How does an antibody take hold of a surface where long, positively charged side chains sit among greasy ones, spread over strands, loops and helices? Burying a charge costs water, so any binder has to balance packing against polar partners. Our target is a DUF4352 domain-containing protein from Mumia, possibly just one domain of it. Every structure and every effect on binding here is computed, not measured.

Here is the target: MYGIDLSVAGSMVRRTVDGRRPSPNHVFVVADVEVTNRDDIPVAMSRVPAVFLAADGSQHEPAVPALWPDEEVVVGPHATETVKVLFDVARTKAAGGAVRIVRGNGPTGRRLHLAS

And here is our starting antibody Fv: VH: QVQLLESGGKLVKPGGSLRLSCAASGFTFSKYDMIWIRQAPGKGLEWISYIEVSDDETIYADSLMGRFTISRDNAKNSLYLQMNSLRTEDTAVYYCARLLGDVTTSGNNDDESDHWGQGTLVTVSS VL: DIVMTQSPLSLPVTPGEPASISCRSSQSDDDDDGDIDIEWYLQKPGQSPQLLIYLEFFRASGVPDRFSGSGSGTDFTLKISRVEAEDAGVYYCMQEVNERRTFGGGTKVEIK

The predicted pose of the binder on its target:
Amino acid sequence: MYGIDLSVAGSMVRRTVDGRRPSPNHVFVVADVEVTNRDDIPVAMSRVPAVFLAADGSQHEPAVPALWPDEEVVVGPHATETVKVLFDVARTKAAGGAVRIVRGNGPTGRRLHLAS
Amino acid sequence: QVQLLESGGKLVKPGGSLRLSCAASGFTFSKYDMIWIRQAPGKGLEWISYIEVSDDETIYADSLMGRFTISRDNAKNSLYLQMNSLRTEDTAVYYCARLLGDVTTSGNNDDESDHWGQGTLVTVSS
Amino acid sequence: DIVMTQSPLSLPVTPGEPASISCRSSQSDDDDDGDIDIEWYLQKPGQSPQLLIYLEFFRASGVPDRFSGSGSGTDFTLKISRVEAEDAGVYYCMQEVNERRTFGGGTKVEIK
């Protein structure tokens, strides 16, 4: 995704999101991801190249669908939107973990420190 | 900023009725589930009832035997507890609370904590 | 019906020392569709309760990192790595199953 900057602005842990429940004995990790479109045309996205990195080193993909509240986000030219990305993670894996933008999936591949 | 303020606690005789109110401010009341919890003097915490935001689904502790009714008025940012057939064992401080909630389309996502009122004392005695 | 049994009932602690509070459920927190809803509360003298730990492991906003939760099966623990004077009060565990909540009997932490 050339011309798109991604950063993780924050995260939280919840049992449910808008009535949606995770798998048994799991929680939702809900990440706020800022999406900045540096191009002159709009971009539509239905996923973000992010993983949840657990403290034990395991990597967990976003839930399906990954975005909330809408399953697709449209970012206008030179605009920034914040989207929520959901991870359905076992509660024992969620503590001490971090959300990371996957290197090489966007023009910047930025990594952020997350408080958990 | 978030405030919950109970009122209506007083001395009543056994068999009497009493309505407690909880005034909410500093948050979008209609987006949060609410609960009542009580604490008898010198005792621990006891959950009483729960009410959902949108469906008005209500759940009660079995020990109440259908004597209490939780309700809410979202236009007035108010939670209520109607207590009937009061017994001496209902003597307690009654708290309303907004516990850590669900993430909703309109919800506040930066609030990782609970909120309780100061409590209102109900005394049931002859 | 879930019963939550806390121990000890009273815990005198010297400032700077660790403290550990146990809570046992008569029923697993995941025996009802896998929901995990163990919480810990502190009620300081003369105050309303306040949330410390939710979902067994996670600190509520503003809770210092000296507080931690752990557990497995039916056994849950709240630890305070270095007790401070402001930590005095009664600690309650709580389990939620199908919107029904059950508190433990409480553990009174006293600063010696």

We number sequentially along each chain. The start has no reliably predicted binding position. A script picks the edits, and each candidate is compared with the parent sequence, the best design up to that point.

## Candidate 1

We begin with heavy-chain D102G + light-chain D35Y, removing an acid each from CDR-H3 and CDR-L1. Neither has a known partner yet. For this pair, predicted binding is lower. The antibody still finds no settled position, so contacts cannot tell us why.

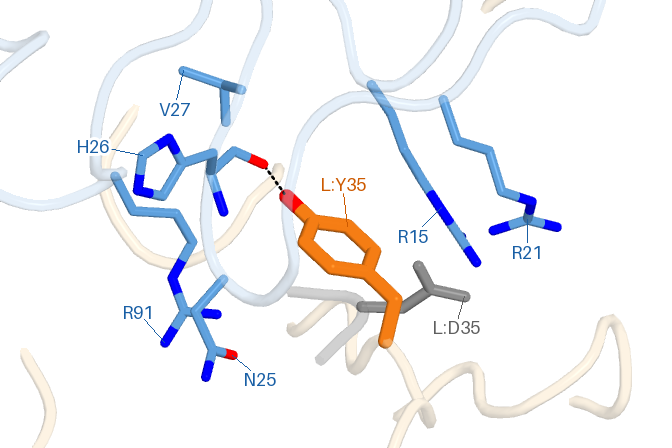
Light-chain D35Y is shown near target R15 and R91, with the old side chain gray, the new one orange and target residues blue. Here and below, any dashes link polar atoms that lie close in one sampled model; the description keeps to bonds found in a majority of the models.

## Candidate 2

Next come heavy-chain T104L + E112D, both in CDR-H3, again with no established contacts. The modelled grip on the target tightens, and this becomes the parent sequence.

Now we can see an interface. Heavy-chain L104 nestles against target M12, R14, V17, V30 and W68, while its backbone hydrogen-bonds to those of target T16 and D18. Heavy-chain D112 touches target M12 and forms a salt bridge with R14. A greasy anchor beside a charge pair plausibly fixes the loop, though this comparison cannot divide the credit.

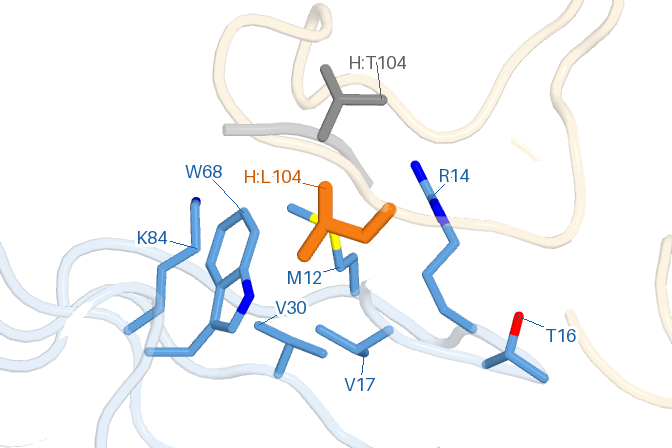
Heavy-chain T104L is shown among target M12, V17, V30 and W68, with the old binder laid onto the new pose.

## Candidate 3

Consider heavy-chain D102W + D112M. D102 pairs with target R15 and makes backbone hydrogen bonds to R15 and T16; D112 pairs with target R14. The predicted outcome is a greatly destabilized complex. No dependable placement remains, perhaps because both arginines lose an acidic partner at once.

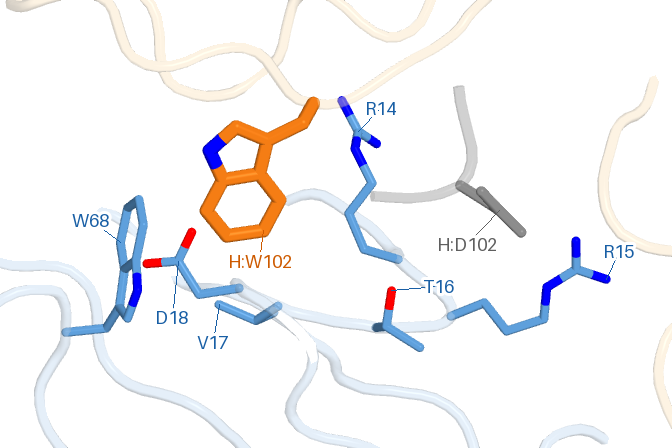
Heavy-chain D102W is shown near target R15 and T16, with the variant laid onto the earlier design's pose.

## Candidate 4

Now take heavy-chain D110F + light-chain F57W. The aspartate bridges to target K84 but lies near the like-charged target D32. The phenylalanine, in CDR-L2, rests on target T92 and A95. Carrying these edits, the modelled complex appears less stable than the parent's. Its geometry becomes uncertain; the lost salt bridge or the larger ring could be responsible.

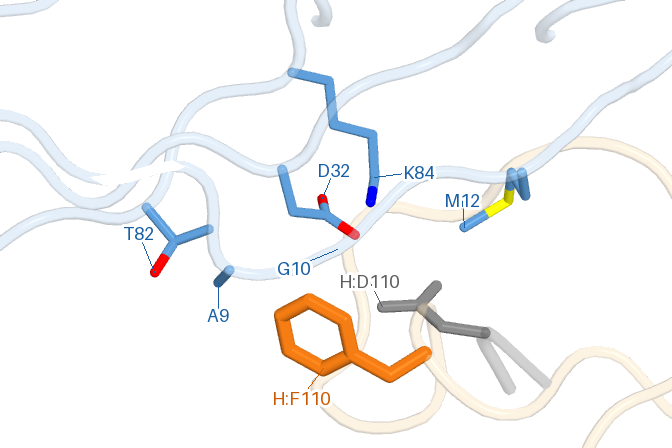
Heavy-chain D110F is shown near target D32 and K84.

## Candidate 5

Here we have heavy-chain D112R + light-chain D32N. The first aspartate is the partner of target R14; the second has no consistent contact. For this pair, expected binding is far lower. The docking is no longer defined. Putting one arginine against another is the natural suspect, although the light-chain edit may contribute.

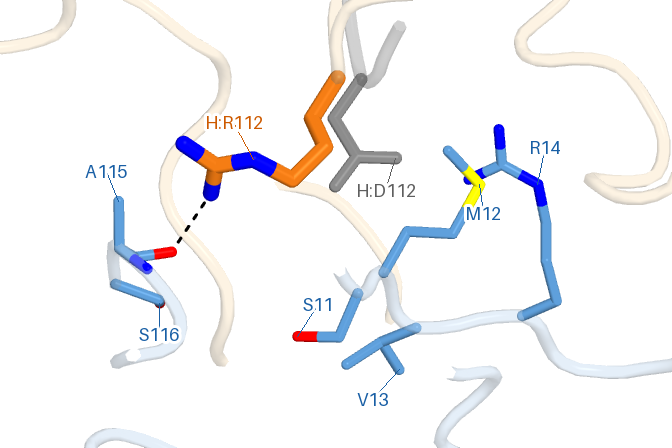
Heavy-chain D112R is shown near target M12 and R14.

## Candidate 6

Heavy-chain S106V + D112V changes a serine that grazes target D18, W68 and P69, along with that same partner of R14. The variant's predicted grip loosens, and again no clear arrangement emerges. Methionine, arginine and valine at heavy-chain 112 all accompany setbacks. That suggests the acid matters, but each comes with a second edit.

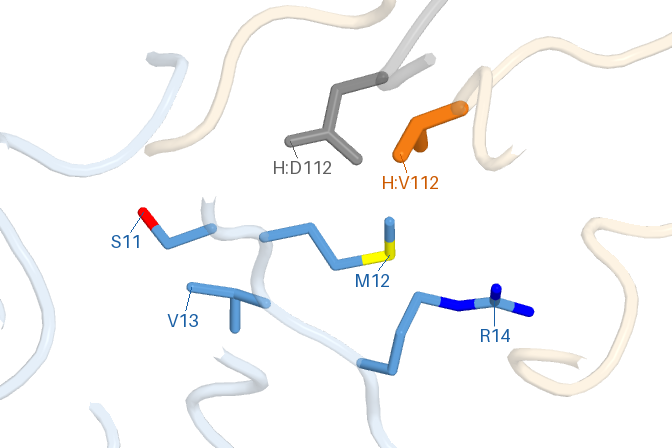
Heavy-chain D112V is shown near target M12 and R14.

## Candidate 7

Heavy-chain L104V shortens the side chain lying among target M12, R14, V17, V30 and W68. The computed outcome leaves the complex about as stable as before, so we keep the parent sequence.

Valine makes no persistent contact. Meanwhile, heavy-chain D102 gives up its salt bridge to target R15, touches V17 and gains hydrogen bonds to T16 and D18. The loop may compensate by shifting its hold.

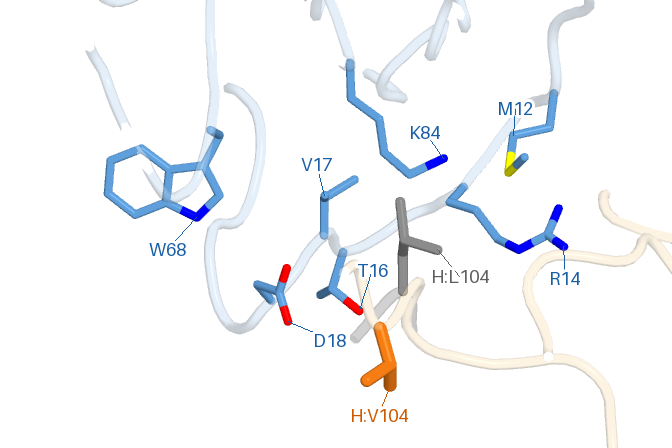
Heavy-chain L104V is shown near target M12, V17 and W68.

## Candidate 8

Heavy-chain L104T + light-chain F57A alters that same leucine and the ring resting on target T92 and A95. With both edits, the modelled complex appears far less stable than the parent's. We cannot place the antibody reliably, possibly because nonpolar contact shrinks on both chains together.

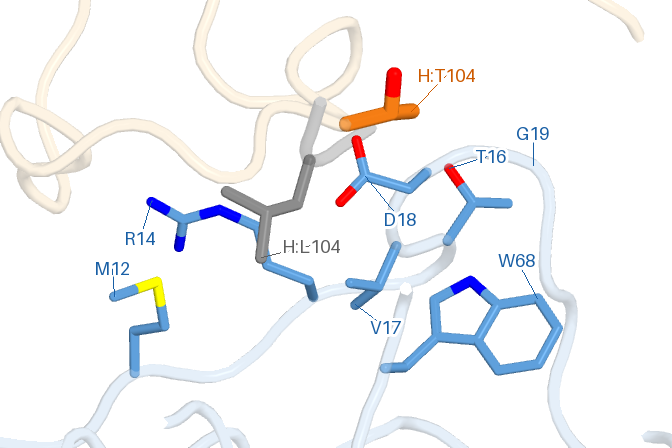
Heavy-chain L104T is shown near target M12, V17 and W68.

## Candidate 9

Heavy-chain V103T swaps a methyl for a hydroxyl on a residue that only brushes target R14 and T16. For this edit, predicted binding is higher, giving us a new parent sequence.

The threonine lies against target T16 and hydrogen-bonds to it, including its backbone. Elsewhere, heavy-chain S106 meets target W68, and the light chain's contacts shift. The likely lesson is that a side chain of similar size gains by answering a polar neighbor.

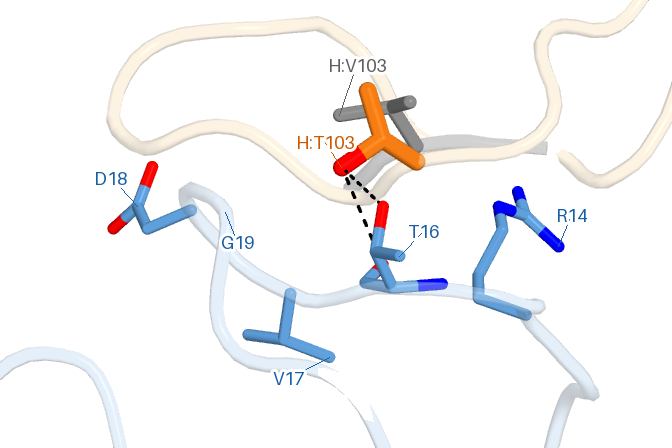
Heavy-chain V103T is shown beside target T16.

## Candidate 10

Now heavy-chain L104T comes alone. In this parent, the leucine touches target M12, V17, V30 and W68, with backbone hydrogen bonds to T16 and D18. The variant's computed grip loosens sharply.

Threonine keeps those backbone bonds and touches target R14 and V17, but misses M12, V30 and W68. Heavy-chain T103 also loses a hydrogen bond to target T16. Since the similarly sized valine is tolerated in an earlier parent, polarity probably matters more than length here.

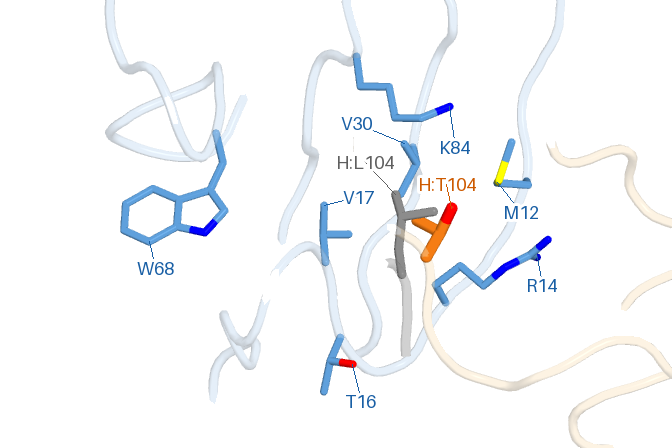
Heavy-chain L104T is shown among target M12, V17, V30 and W68.

## Candidate 11

Light-chain F58W enlarges a CDR-L2 ring that sits against target V13, A94 and A95. This edit is predicted to destabilize the complex. Tryptophan contacts target M12 and V13, leaving both alanines, and light-chain L55 loses a backbone hydrogen bond to target R91. The bigger ring seems to fit the original space poorly.

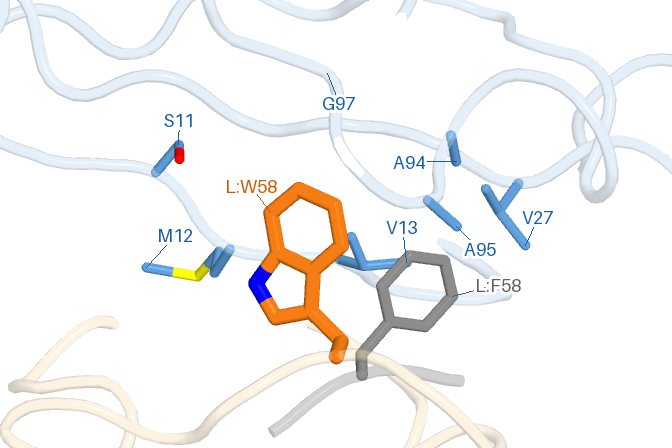
Light-chain F58W is shown near target M12, V13, A94 and A95.

## Candidate 12

Next door, light-chain F57L replaces a ring that now touches only target A95. Carrying this edit, the modelled complex appears more stable than the parent's, and we carry it forward. Leucine keeps target A95 and adds R91, although heavy-chain S106 slips off target W68. A flexible, medium-sized side chain may fit better against the arginine's hydrocarbon stem.

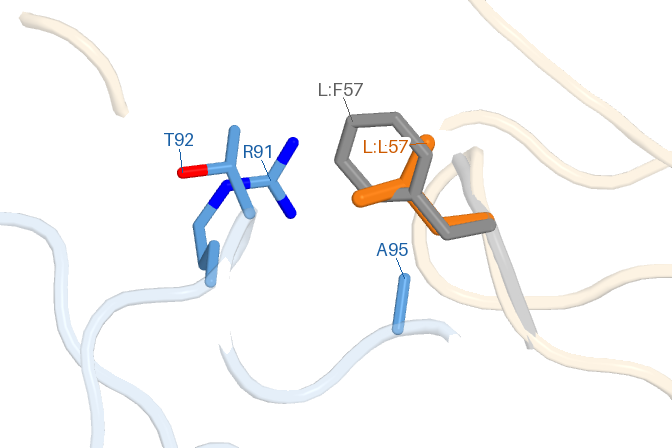
Light-chain F57L is shown near target R91 and A95.

## Candidate 13

Heavy-chain L104I moves a branch on the residue that currently touches target V17, V30 and W68 and bonds to the T16 and D18 backbone. For this edit, expected binding is lower.

Isoleucine reaches target M12, R14, V30 and W68, but loses V17 and the T16 backbone bond. Shape may matter, yet valine branches at the same atom and is tolerated, so the contacts do not fully explain this.

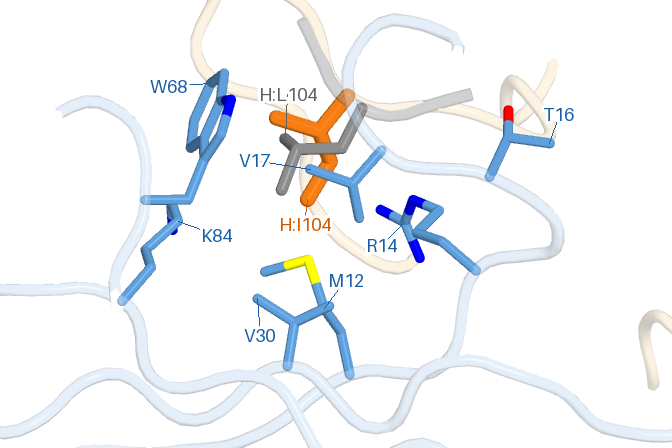
Heavy-chain L104I is shown among target T16, V17, V30 and W68.

## Candidate 14

Light-chain D35S + E56D changes two acids, which form salt bridges with target R15 and R91, respectively. The predicted grip tightens, and both edits stay.

Light-chain S35 only skims those arginines, while D56 keeps the bridge to target R91. Light-chain D37 and F58 also gain contact with R91, and light-chain L55 meets target V13. Thinning a crowded acidic loop or shortening the bridge may let the chain settle closer; we cannot separate the two.

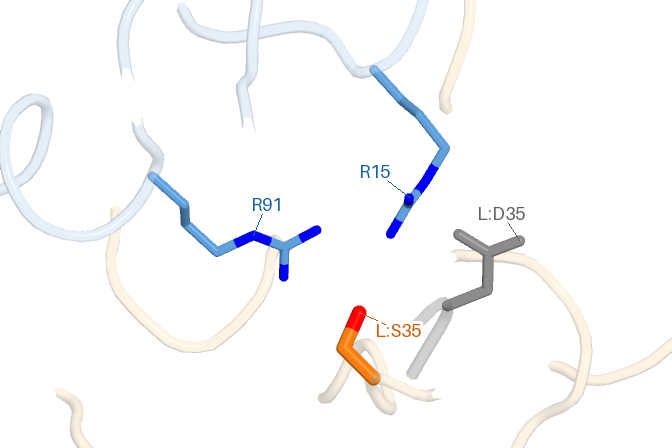
Light-chain D35S is shown near target R15 and R91.

## What this target wants

Candidate 14 is our best design overall, with a confidently modelled interface and far better predicted binding than the start. It carries heavy-chain V103T + T104L + E112D and light-chain D35S + E56D + F57L.

Here is its sequence: VH: QVQLLESGGKLVKPGGSLRLSCAASGFTFSKYDMIWIRQAPGKGLEWISYIEVSDDETIYADSLMGRFTISRDNAKNSLYLQMNSLRTEDTAVYYCARLLGDTLTSGNNDDDSDHWGQGTLVTVSS VL: DIVMTQSPLSLPVTPGEPASISCRSSQSDDDDDGSIDIEWYLQKPGQSPQLLIYLDLFRASGVPDRFSGSGSGTDFTLKISRVEAEDAGVYYCMQEVNERRTFGGGTKVEIK

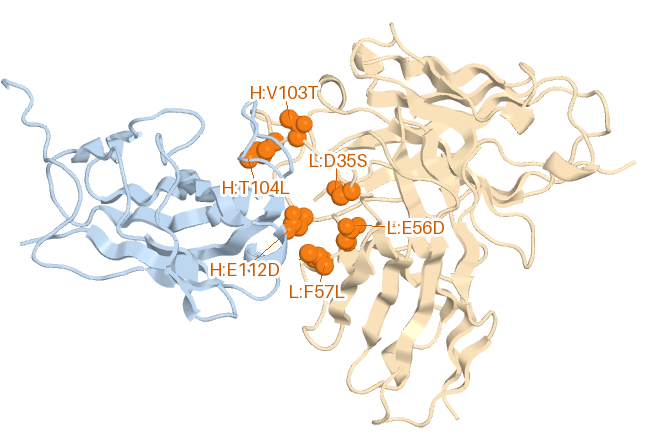
The whole final complex is shown, target pale blue and binder pale orange, with side chains that differ from the start as orange spheres.

The predictions favor a CDR-H3 that runs along the target's R15–D18 loop, making backbone hydrogen bonds through heavy-chain D102 and L104. They favor threonine at heavy-chain 103 for target T16, and leucine at heavy-chain 104 for target V17, V30 and W68, with valine tolerated in the one background tested.

They also favor well-placed acids: heavy-chain D112 for target R14, light-chain D32 and D37 for target R15, and light-chain D37 and D56 for target R91. Not every acid is needed, as light-chain S35 shows. Light-chain Y54, L55, L57 and F58 supply the packing across target V13, R91, A94 and A95.

The predictions argue against threonine or isoleucine at heavy-chain 104 and tryptophan at light-chain 58. More tentatively, since the evidence comes from paired edits, they argue against removing the acids at heavy-chain 102, 110 and 112, or putting tryptophan or alanine at light-chain 57.